Laboratory notes on a nanobody against an archaeal DUF2283 domain protein

The surface that the binder covers is a mixed one. Strands supply most of it, with greasy side chains lying among acidic and basic ones, charged loops run along one side, and a lysine on a helix sits at another edge. The target is a DUF2283 domain-containing protein from Archaea, and the sequence used may be only one domain of it. The binder is a nanobody that reaches this surface with its three variable loops, CDR1, CDR2 and CDR3. No binder described here was made or tested; structures and binding effects alike are computed predictions.

Target sequence: MEATVENVDKLDVAYDKQRDVLYISFGEPREADESKLTENDIVVRYRHGKVVGLTIISFSKRLPPEH
Starting binder sequence: QVQLAETGGGLVQPGGARTLSCAASESDENIYMMGWYRQAPGKPRELVAEITVAGYIDYGDSLKGRFTISRDNAANTVNLQMNNLAPEDTALYYCNAKAVRGDRTYDYWGQGTQVTVSS

Modelled complex:
């Protein structure tokens, strides 16, 4: 299955600190109608067959220690 | 919609061990987190342990060192190994699953399985 990504040069980023989830939207945030979870805790969000964003679960745990 | 089936509760002697298991029904929802919460009478529900698909784990602050959580992603099953159990561990243990569909997250809960630690 081929996925189409648009607005790659316009990223919108929002972090939900309570859930430790980072939302990345390609262009303005749009409602997703489908999503798929990868084995690396990343959700790919789709609308009408096009990738509209990524949801990065456990985002703070992916950062290197502050040193 | 996700349904959770808990097993493994019961009576146990102080110092004993017990493994709780929870299996999630198949669904079109993406379960990114599974774990256990517990509630003793007169106390608020508290996190025991939770684990993501990639294996990131959080334990409740008061439970470090005695409990171990693991997950089988293919079976959507989570296990909680409880060691050196004490009366204060007596509680109703609930399986929790957190799922994503579209832009929304959903919490699902089992009906709970009782663990009772008594002499």
């Amino acid at each position: 299955m081929e996925a189409t990504v648009e607005n790659v040069d316009k990223l919108d980023v929002a972090y939900d600190k309570q859930r430790d989830v980072l939302y990345i939207s390609f262009g303005e945030p749009r409602e997703a109608d489908e999503s798929k979870l990868t084995e690396n805790d990343i959700v790919v969000r789709y609308r009408h067959g096009k990738v509209v964003g990524l949801t990065i679960i456990s985002f703070s745990k992916r950062l290197p220690p502050e040193h | 919609q996700v349904q959770l089936a808990e097993t493994g509760g019961g009576l146990v002697q102080p110092g004993g061990a017990r493994t709780l298991s929870c299996a999630a029904s198949e669904s079109d929802e993406n379960i990114y987190m599974m774990g256990w919460y517990r509630q003793a009478p007169g106390k608020p529900r508290e996190l025991v342990a939770e684990i993501t698909v990639a294996g990131y784990i959080d334990y409740g602050d008061s439970l470090k060192g005695r409990f171990t959580i693991s997950r089988d992603n293919a079976a959507n099953t989570v296990n909680l190994q409880m060691n050196n159990l004490a009366p204060e561990d007596t509680a109703l243990y609930y399986c929790n699953a957190k799922a994503v569909r579209g832009d929304r997250t959903y919490d699902y809960w089992g009906q709970g399985t009782q663990v009772t630690v008594s002499s």

Residues are numbered sequentially along each chain, not by an antibody scheme. In the starting model, CDR1 placed Asn30 and Tyr32 over the target's Leu37. The side chain of Asn30 hydrogen-bonded to the backbone of target Ser35 and Leu37, and Tyr32 also packed against target Ile57. In CDR2, Thr52, Val53 and Ala54 gathered around target Asp41, while Tyr56 and Asp58 met target Lys61, the latter through a salt bridge. In CDR3, Val100 lay on target Val43, the backbone of Gly102 bonded to target Ser35, and Asp103 formed a salt bridge with target Arg45. This was the first working design.

The first design combined tyrosine 32 to leucine in CDR1 with arginine 101 to threonine and glycine 102 to isoleucine in CDR3. It was predicted to bind the target less avidly than the working design, which was kept. The model gave no reliable placement, so the new contacts could not be read. One possible reason is that leucine lacks the aromatic ring that tyrosine 32 had laid on target Leu37 and Ile57, but the three replacements were not separated.

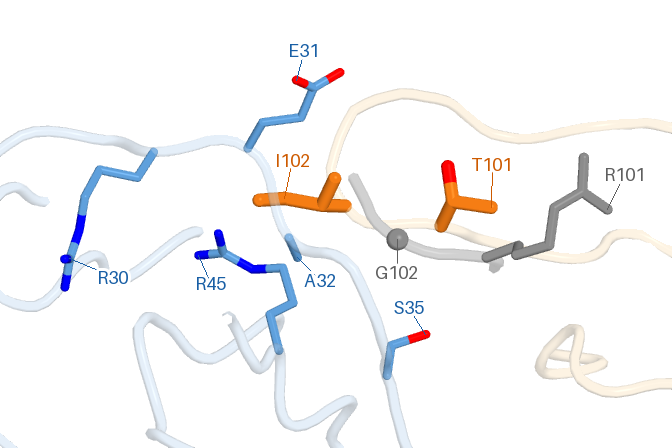
Glycine 102 to isoleucine and arginine 101 to threonine, old side chains in gray and new ones in orange, near target residues Glu31, Ala32, Ser35 and Arg45 in blue. In every panel, a dashed line is a polar contact in that particular model; some don't hold up in repeat predictions, and the text doesn't count them.

The next design carried one replacement, tyrosine 56 to leucine, in CDR2. It gave a predicted affinity that was conserved, and the working design stayed as it was. Tyr56 had packed on target Ser58 and Lys61; Leu56 only grazed target Asp41 and Ser58. The modelled contacts of Asp103 with target Ala32 and Arg45 also disappeared. These losses would suggest weaker binding, so the contacts do not explain the even result.

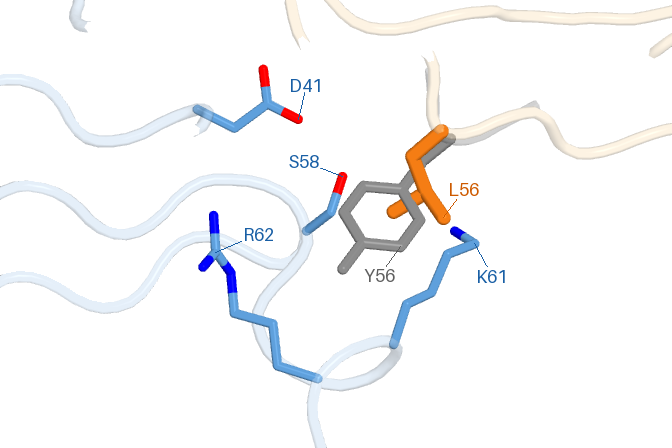
Tyrosine 56 to leucine, with target residues Asp41, Ser58, Lys61 and Arg62.

Three CDR2 replacements followed together: threonine 52 to asparagine, glycine 55 to leucine and isoleucine 57 to valine. Per the model, binding moved downward relative to the working design, which was retained. Thr52 had hydrogen-bonded to target Asp41, while Gly55 and Ile57 had made only slight contact with target Asp41 and Lys61. No trustworthy pose came back for the variant. The bulk of leucine in place of glycine may have disturbed the loop, though no single replacement can be blamed.

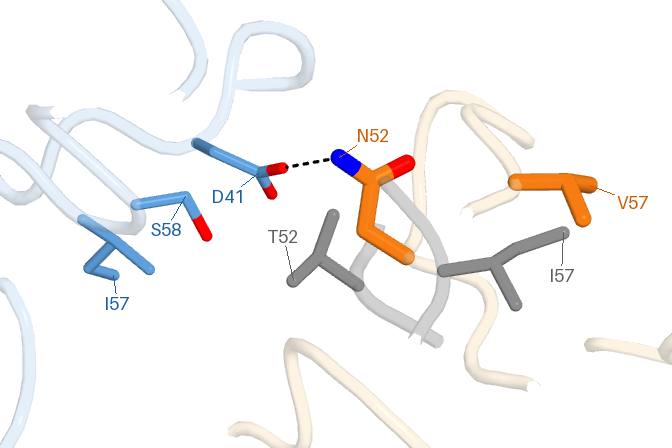
Threonine 52 to asparagine and isoleucine 57 to valine, near target residues Asp41, Ile57 and Ser58.

Another design joined asparagine 30 to isoleucine in CDR1 with glycine 55 to proline and tyrosine 56 to asparagine in CDR2. It was expected to bind about as avidly as the working design, which did not change. Ile30 gave up the side-chain hydrogen bonds of Asn30 but still packed on target Ser35, Lys36 and Leu37. Pro55 made no steady contact, and Asn56 touched target Lys61 only lightly. Elsewhere, Tyr32 lost its packing on target Leu37, while binder Thr105 and Asp107 gained contact with target Arg19. These gains may have offset the losses.

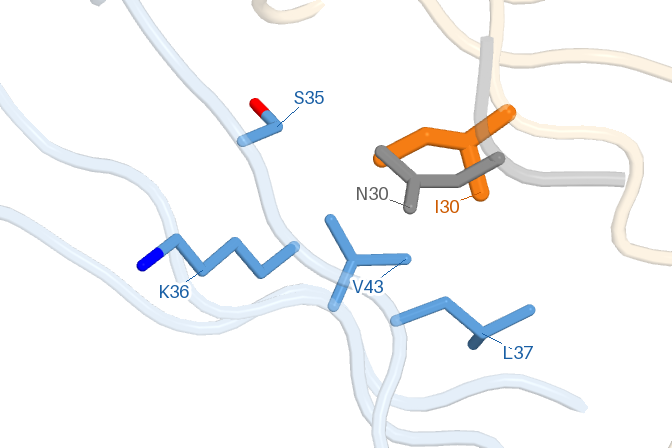
Asparagine 30 to isoleucine, with target residues Ser35, Lys36, Leu37 and Val43.

Valine 53 to glutamine and tyrosine 56 to glutamate, both in CDR2, were then tried with arginine 101 to lysine in CDR3. Together they gave a modelled affinity that was conserved, and nothing was carried forward. Gln53 packed on target Leu37 and Glu39, and it hydrogen-bonded to target Asp41 and to the backbone of target Thr38. Glu56 scarcely met target Lys61 despite its opposite charge, and Lys101 touched target Ser35 as lightly as Arg101 had. Asp103 lost its contacts with target Ala32 and Arg45, which may have cancelled what glutamine gained.

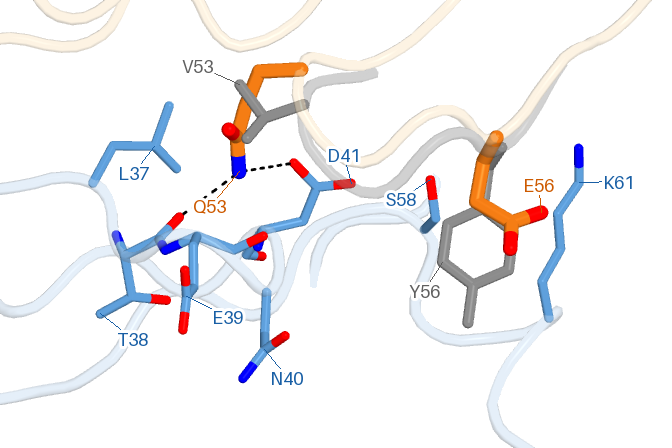
Valine 53 to glutamine and tyrosine 56 to glutamate, near target residues Leu37, Thr38, Glu39, Asp41 and Lys61.

The following design combined valine 53 to phenylalanine in CDR2 with arginine 101 to asparagine and glycine 102 to proline in CDR3. Per the model, binding moved upward relative to the working design, and all three replacements were carried forward. Val53 had packed on target Glu39; Phe53 covered target Leu37 and Thr38 as well, and its backbone kept the hydrogen bond to target Asp41. Pro102 packed on target Ala32, Asp33 and Glu34, whereas Asn101 still only brushed target Ser35. Larger nonpolar surfaces at 53 and 102 plausibly helped, but their shares cannot be divided.

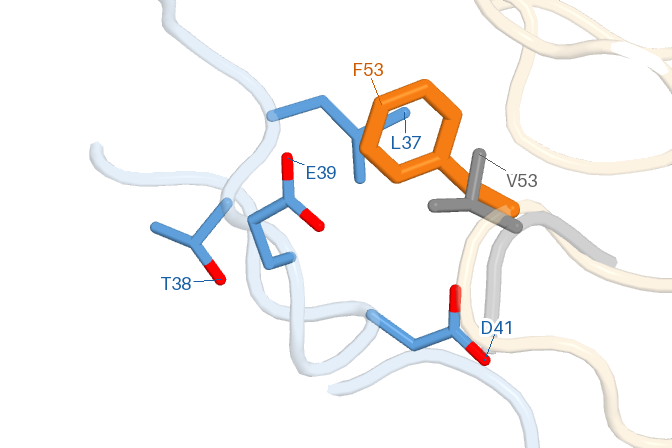
Valine 53 to phenylalanine, with target residues Leu37, Thr38, Glu39 and Asp41.

On this new working design, asparagine 30 to tyrosine in CDR1 was combined with phenylalanine 53 to isoleucine and alanine 54 to aspartate in CDR2. The result was predicted to bind far less avidly, and the working design stood. Asn30 had been bonded to target Ser35 and Leu37, and Ala54 had packed on target Asn40 and Asp41. The model could not settle the variant's contacts. Asp54 would have put a negative charge beside target Asp41, a likely source of repulsion, though the other two replacements may also have contributed.

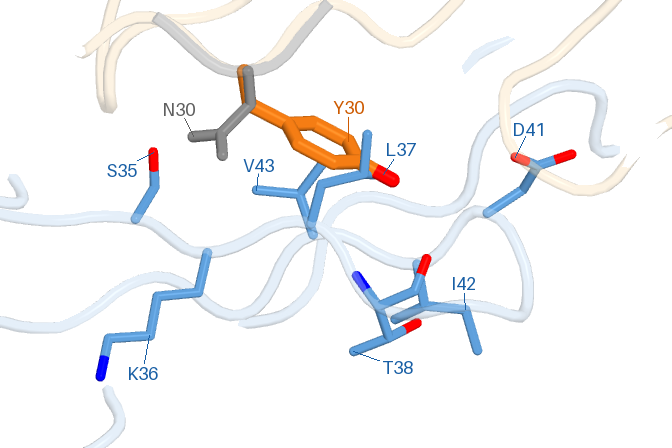
Asparagine 30 to tyrosine, the variant laid onto the earlier design's pose, with target residues Ser35, Lys36, Leu37 and Asp41.

Next came tyrosine 56 to phenylalanine in CDR2, with valine 100 to threonine and proline 102 to phenylalanine in CDR3. This set gave a predicted affinity that was conserved, so the working design was left alone. Phe56 touched target Asp41 as slightly as Tyr56 had, and Phe102 packed on the same target residues as Pro102: Ala32, Asp33 and Glu34. Thr100 had a weaker hold on target Val43, and Asp103 lost its contacts with target Ala32. The largely preserved packing at 102 may account for the small net effect.

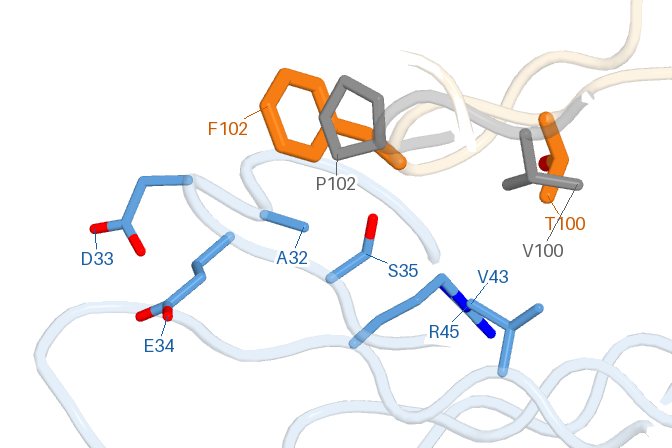
Proline 102 to phenylalanine and valine 100 to threonine, near target residues Ala32, Asp33, Glu34 and Val43.

One design placed proline at both position 30 in CDR1, replacing asparagine, and position 53 in CDR2, replacing phenylalanine, and changed threonine 105 to histidine in CDR3. Per the model, binding moved downward relative to the working design, which was kept. Thr105 had bonded to and packed on target Arg19. The variant's contacts could not be assigned with confidence. Proline has no polar side chain to replace the hydrogen bonds of Asn30, which may be part of the cause.

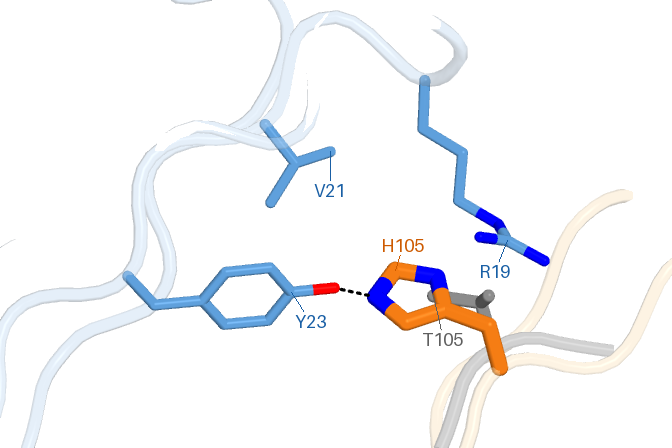
Threonine 105 to histidine, with target residues Arg19, Val21 and Tyr23.

Phenylalanine 53 to tyrosine in CDR2 was then joined by valine 100 to isoleucine and aspartate 103 to isoleucine in CDR3. The binder was expected to hold the target less avidly than the working design, which remained in place. Tyr53 reproduced the listed contacts of Phe53. Ile100 moved from target Val43 to target Tyr23 and Thr55, and Tyr32 lost its packing on target Leu37. Ile103 barely met target Glu31; being uncharged, it could not keep the salt bridge with target Arg45, which may explain some of the loss.

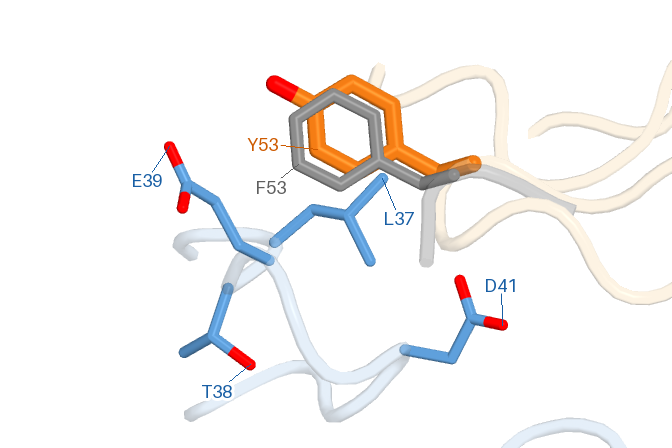
Phenylalanine 53 to tyrosine, with target residues Leu37, Thr38, Glu39 and Asp41.

The next set was tyrosine 32 to arginine in CDR1, aspartate 58 to threonine in CDR2 and aspartate 103 to tyrosine in CDR3. It gave a modelled affinity that was badly compromised, and none of it was retained. In the working design, Tyr32 packed on target Leu37 and Ile57, while Asp58 and Asp103 formed salt bridges with target Lys61 and Arg45. The variant had no dependable pose. Removing both negative charges that faced basic target residues is a reasonable explanation, though the effects were not isolated.

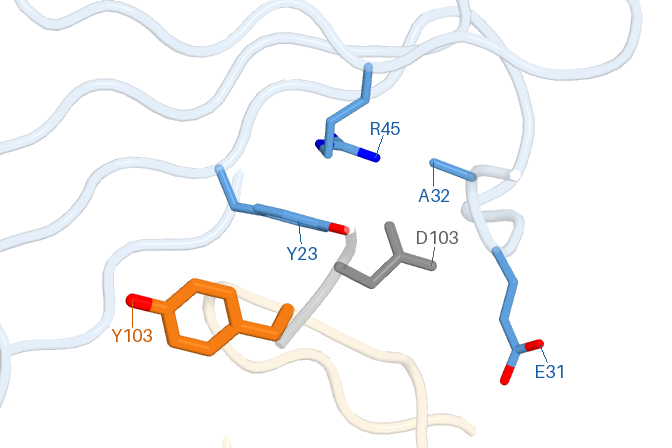
Aspartate 103 to tyrosine, with target residues Tyr23, Glu31, Ala32 and Arg45.

Methionine 33 to tyrosine, in CDR1, was tested alone. Per the model, binding moved downward relative to the working design, and methionine was kept. Met33 had only skimmed target Ser58, whereas Tyr33 formed a hydrogen bond to it. The added bond does not explain the poorer prediction; the larger ring may have carried a cost that the contacts do not show.

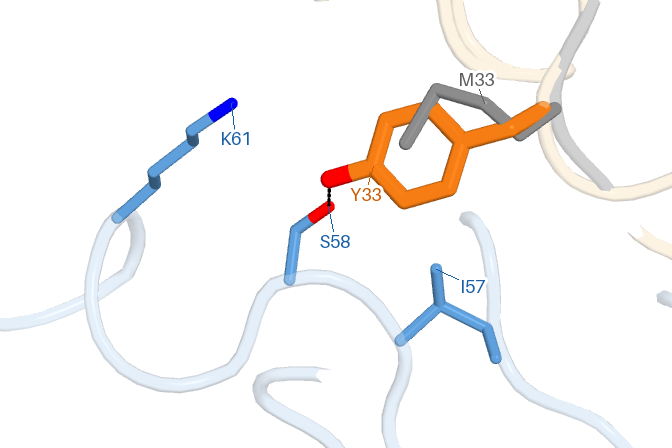
Methionine 33 to tyrosine, with target residues Ile57, Ser58 and Lys61.

Asparagine 30 to lysine in CDR1 was combined with aspartate 103 to tyrosine and aspartate 107 to glutamate in CDR3. This design was predicted to bind far less avidly than the working design, which was unchanged. Asn30 had packed on target Lys36, Asp103 had paired with target Arg45, and Asp107 had lightly touched target Arg19. The variant could not be placed reliably. Lysine 30 would bring a positive charge close to target Lys36, one plausible penalty among three replacements.

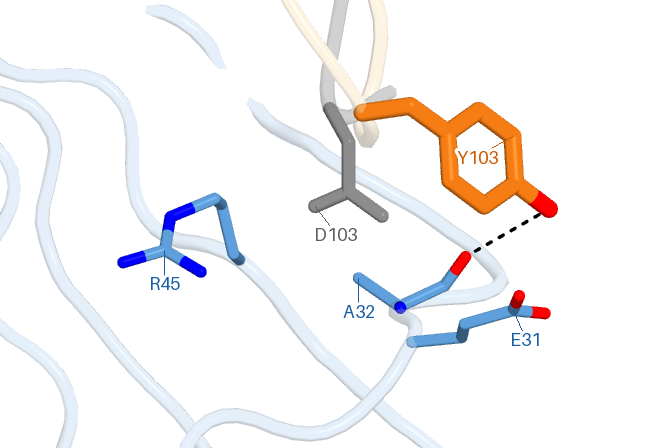
Aspartate 103 to tyrosine, with target residues Glu31, Ala32 and Arg45.

Tyrosine 56 to leucine in CDR2 was tried again, now on the altered background. Alone, it gave a predicted affinity that was improved, and Leu56 was carried forward. In this background Tyr56 had touched only target Asp41, and weakly, whereas Leu56 packed on target Lys61. The nonpolar side chain may suit the carbon chain of that lysine. The same replacement had made no clear difference on the starting design, so its value appeared to depend on the surrounding residues.

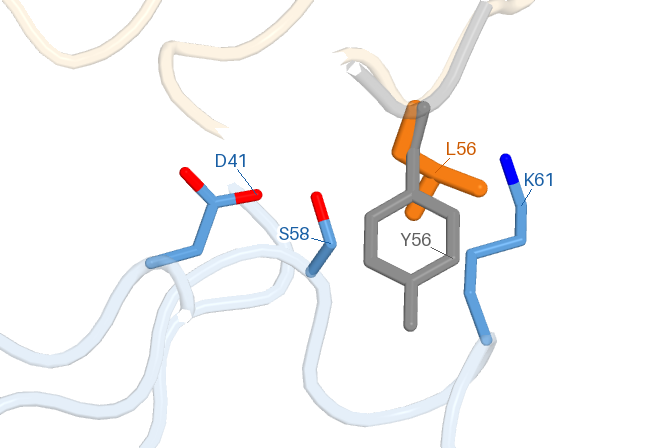
Tyrosine 56 to leucine, with target residues Asp41, Ser58 and Lys61.

The next design brought together aspartate 28 to isoleucine in CDR1 and lysine 98 to arginine and threonine 105 to tryptophan in CDR3. Per the model, binding moved far upward relative to the working design, and all three replacements were carried forward. Positions 28 and 98 had no steady target contact before or after. Thr105 had met only target Arg19; Trp105 packed on target Arg19, Val21, Tyr23, Thr55 and Ile57 and hydrogen-bonded to Tyr23. Asp107 lost its salt bridge with target Arg19. The broad aromatic surface of tryptophan is the likeliest source of the gain, but it was not tested alone.

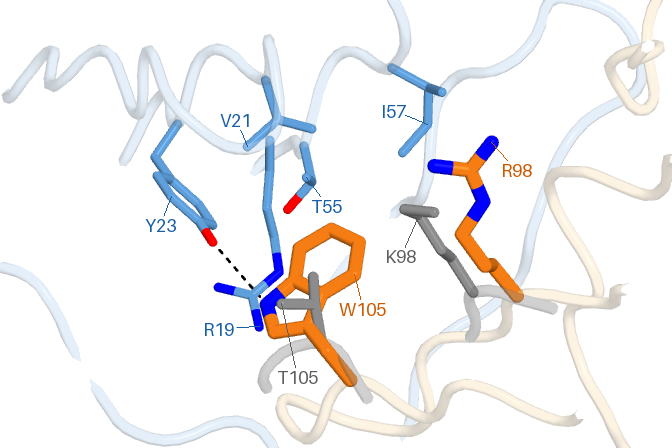
Threonine 105 to tryptophan and lysine 98 to arginine, near target residues Arg19, Val21, Tyr23, Thr55 and Ile57.

Isoleucine 31 to glycine in CDR1, phenylalanine 53 to valine in CDR2 and arginine 98 to lysine in CDR3 were then introduced together. The binder was predicted to hold the target far less avidly, and the working design was kept. Ile31 had lightly touched target Leu37, Phe53 had packed on target Leu37, Thr38 and Glu39, and Arg98 had made no steady contact. The variant's own contacts were too uncertain to read. Loss of nonpolar bulk near target Leu37 may have contributed.

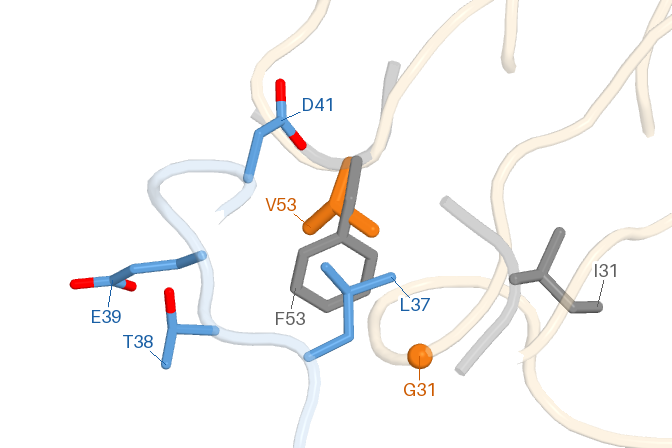
Phenylalanine 53 to valine and isoleucine 31 to glycine, near target residues Leu37, Thr38, Glu39 and Asp41.

The last design changed three CDR2 residues: threonine 52 to lysine, alanine 54 to leucine and leucine 56 to glutamine. It gave a modelled affinity that was badly compromised, and the working design stayed. Thr52 and Ala54 had both sat against target Asp41, and Leu56 had packed on target Lys61. No secure pose was available for comparison. Leucine's extra bulk at 54 may have crowded a close contact, but the combined replacements leave the cause open.

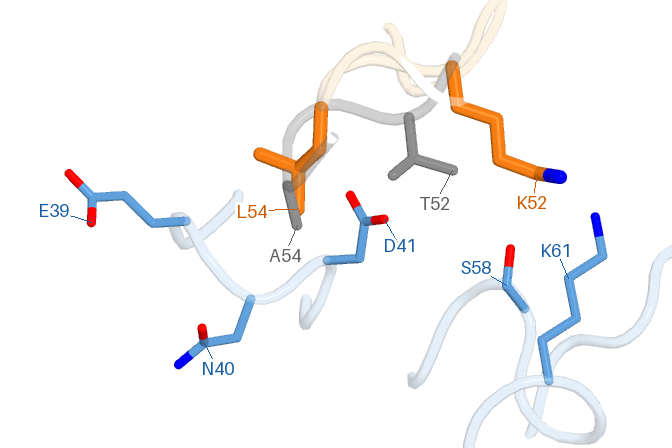
Alanine 54 to leucine and threonine 52 to lysine, near target residues Asn40, Asp41, Ser58 and Lys61.

The best design overall was therefore the one that introduced Ile28, Arg98 and Trp105 while keeping Phe53, Leu56, Asn101 and Pro102 from earlier rounds. Its predicted affinity was far better than that of the starting binder.

Final binder sequence: QVQLAETGGGLVQPGGARTLSCAASESIENIYMMGWYRQAPGKPRELVAEITFAGLIDYGDSLKGRFTISRDNAANTVNLQMNNLAPEDTALYYCNARAVNPDRWYDYWGQGTQVTVSS

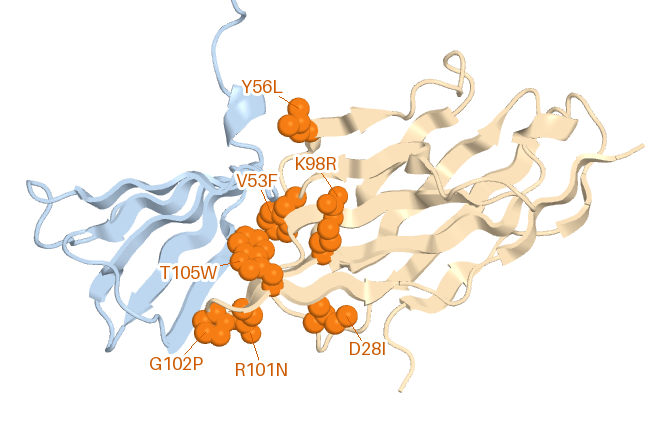
The whole final complex, with the target in pale blue, the binder in pale orange, and the side chains that differ from the start as orange spheres.

For this target, the predictions favored a broad aromatic residue at 105, where tryptophan spanned target Val21, Tyr23, Thr55 and Ile57 beside Arg19. They also favored phenylalanine at 53 over target Leu37 and Thr38. Tyrosine made the same contacts there, but it was tried only within a weaker combination. Position 102 accepted proline or phenylalanine against target Ala32, Asp33 and Glu34. Leucine at 56 suited target Lys61, with a benefit that depended on background.

Asparagine was the safest choice at 30 because its side chain bonded to the target backbone. Isoleucine was tolerated in one combination, while sets containing tyrosine, proline or lysine fared worse. Keeping Tyr32, Thr52, Ala54 and Asp58 was also favored, since every set that changed one of them lost predicted affinity. Acidic Asp103 looked worth keeping opposite target Arg45, but more cautiously: some designs held their predicted affinity even when its contacts vanished. The clearest single warning was against tyrosine at 33, which was tested alone. More tentatively, the predictions advised against adding negative charge beside target Asp41, positive charge near target Lys36, or extra bulk in the tight CDR2 contacts around Asp41.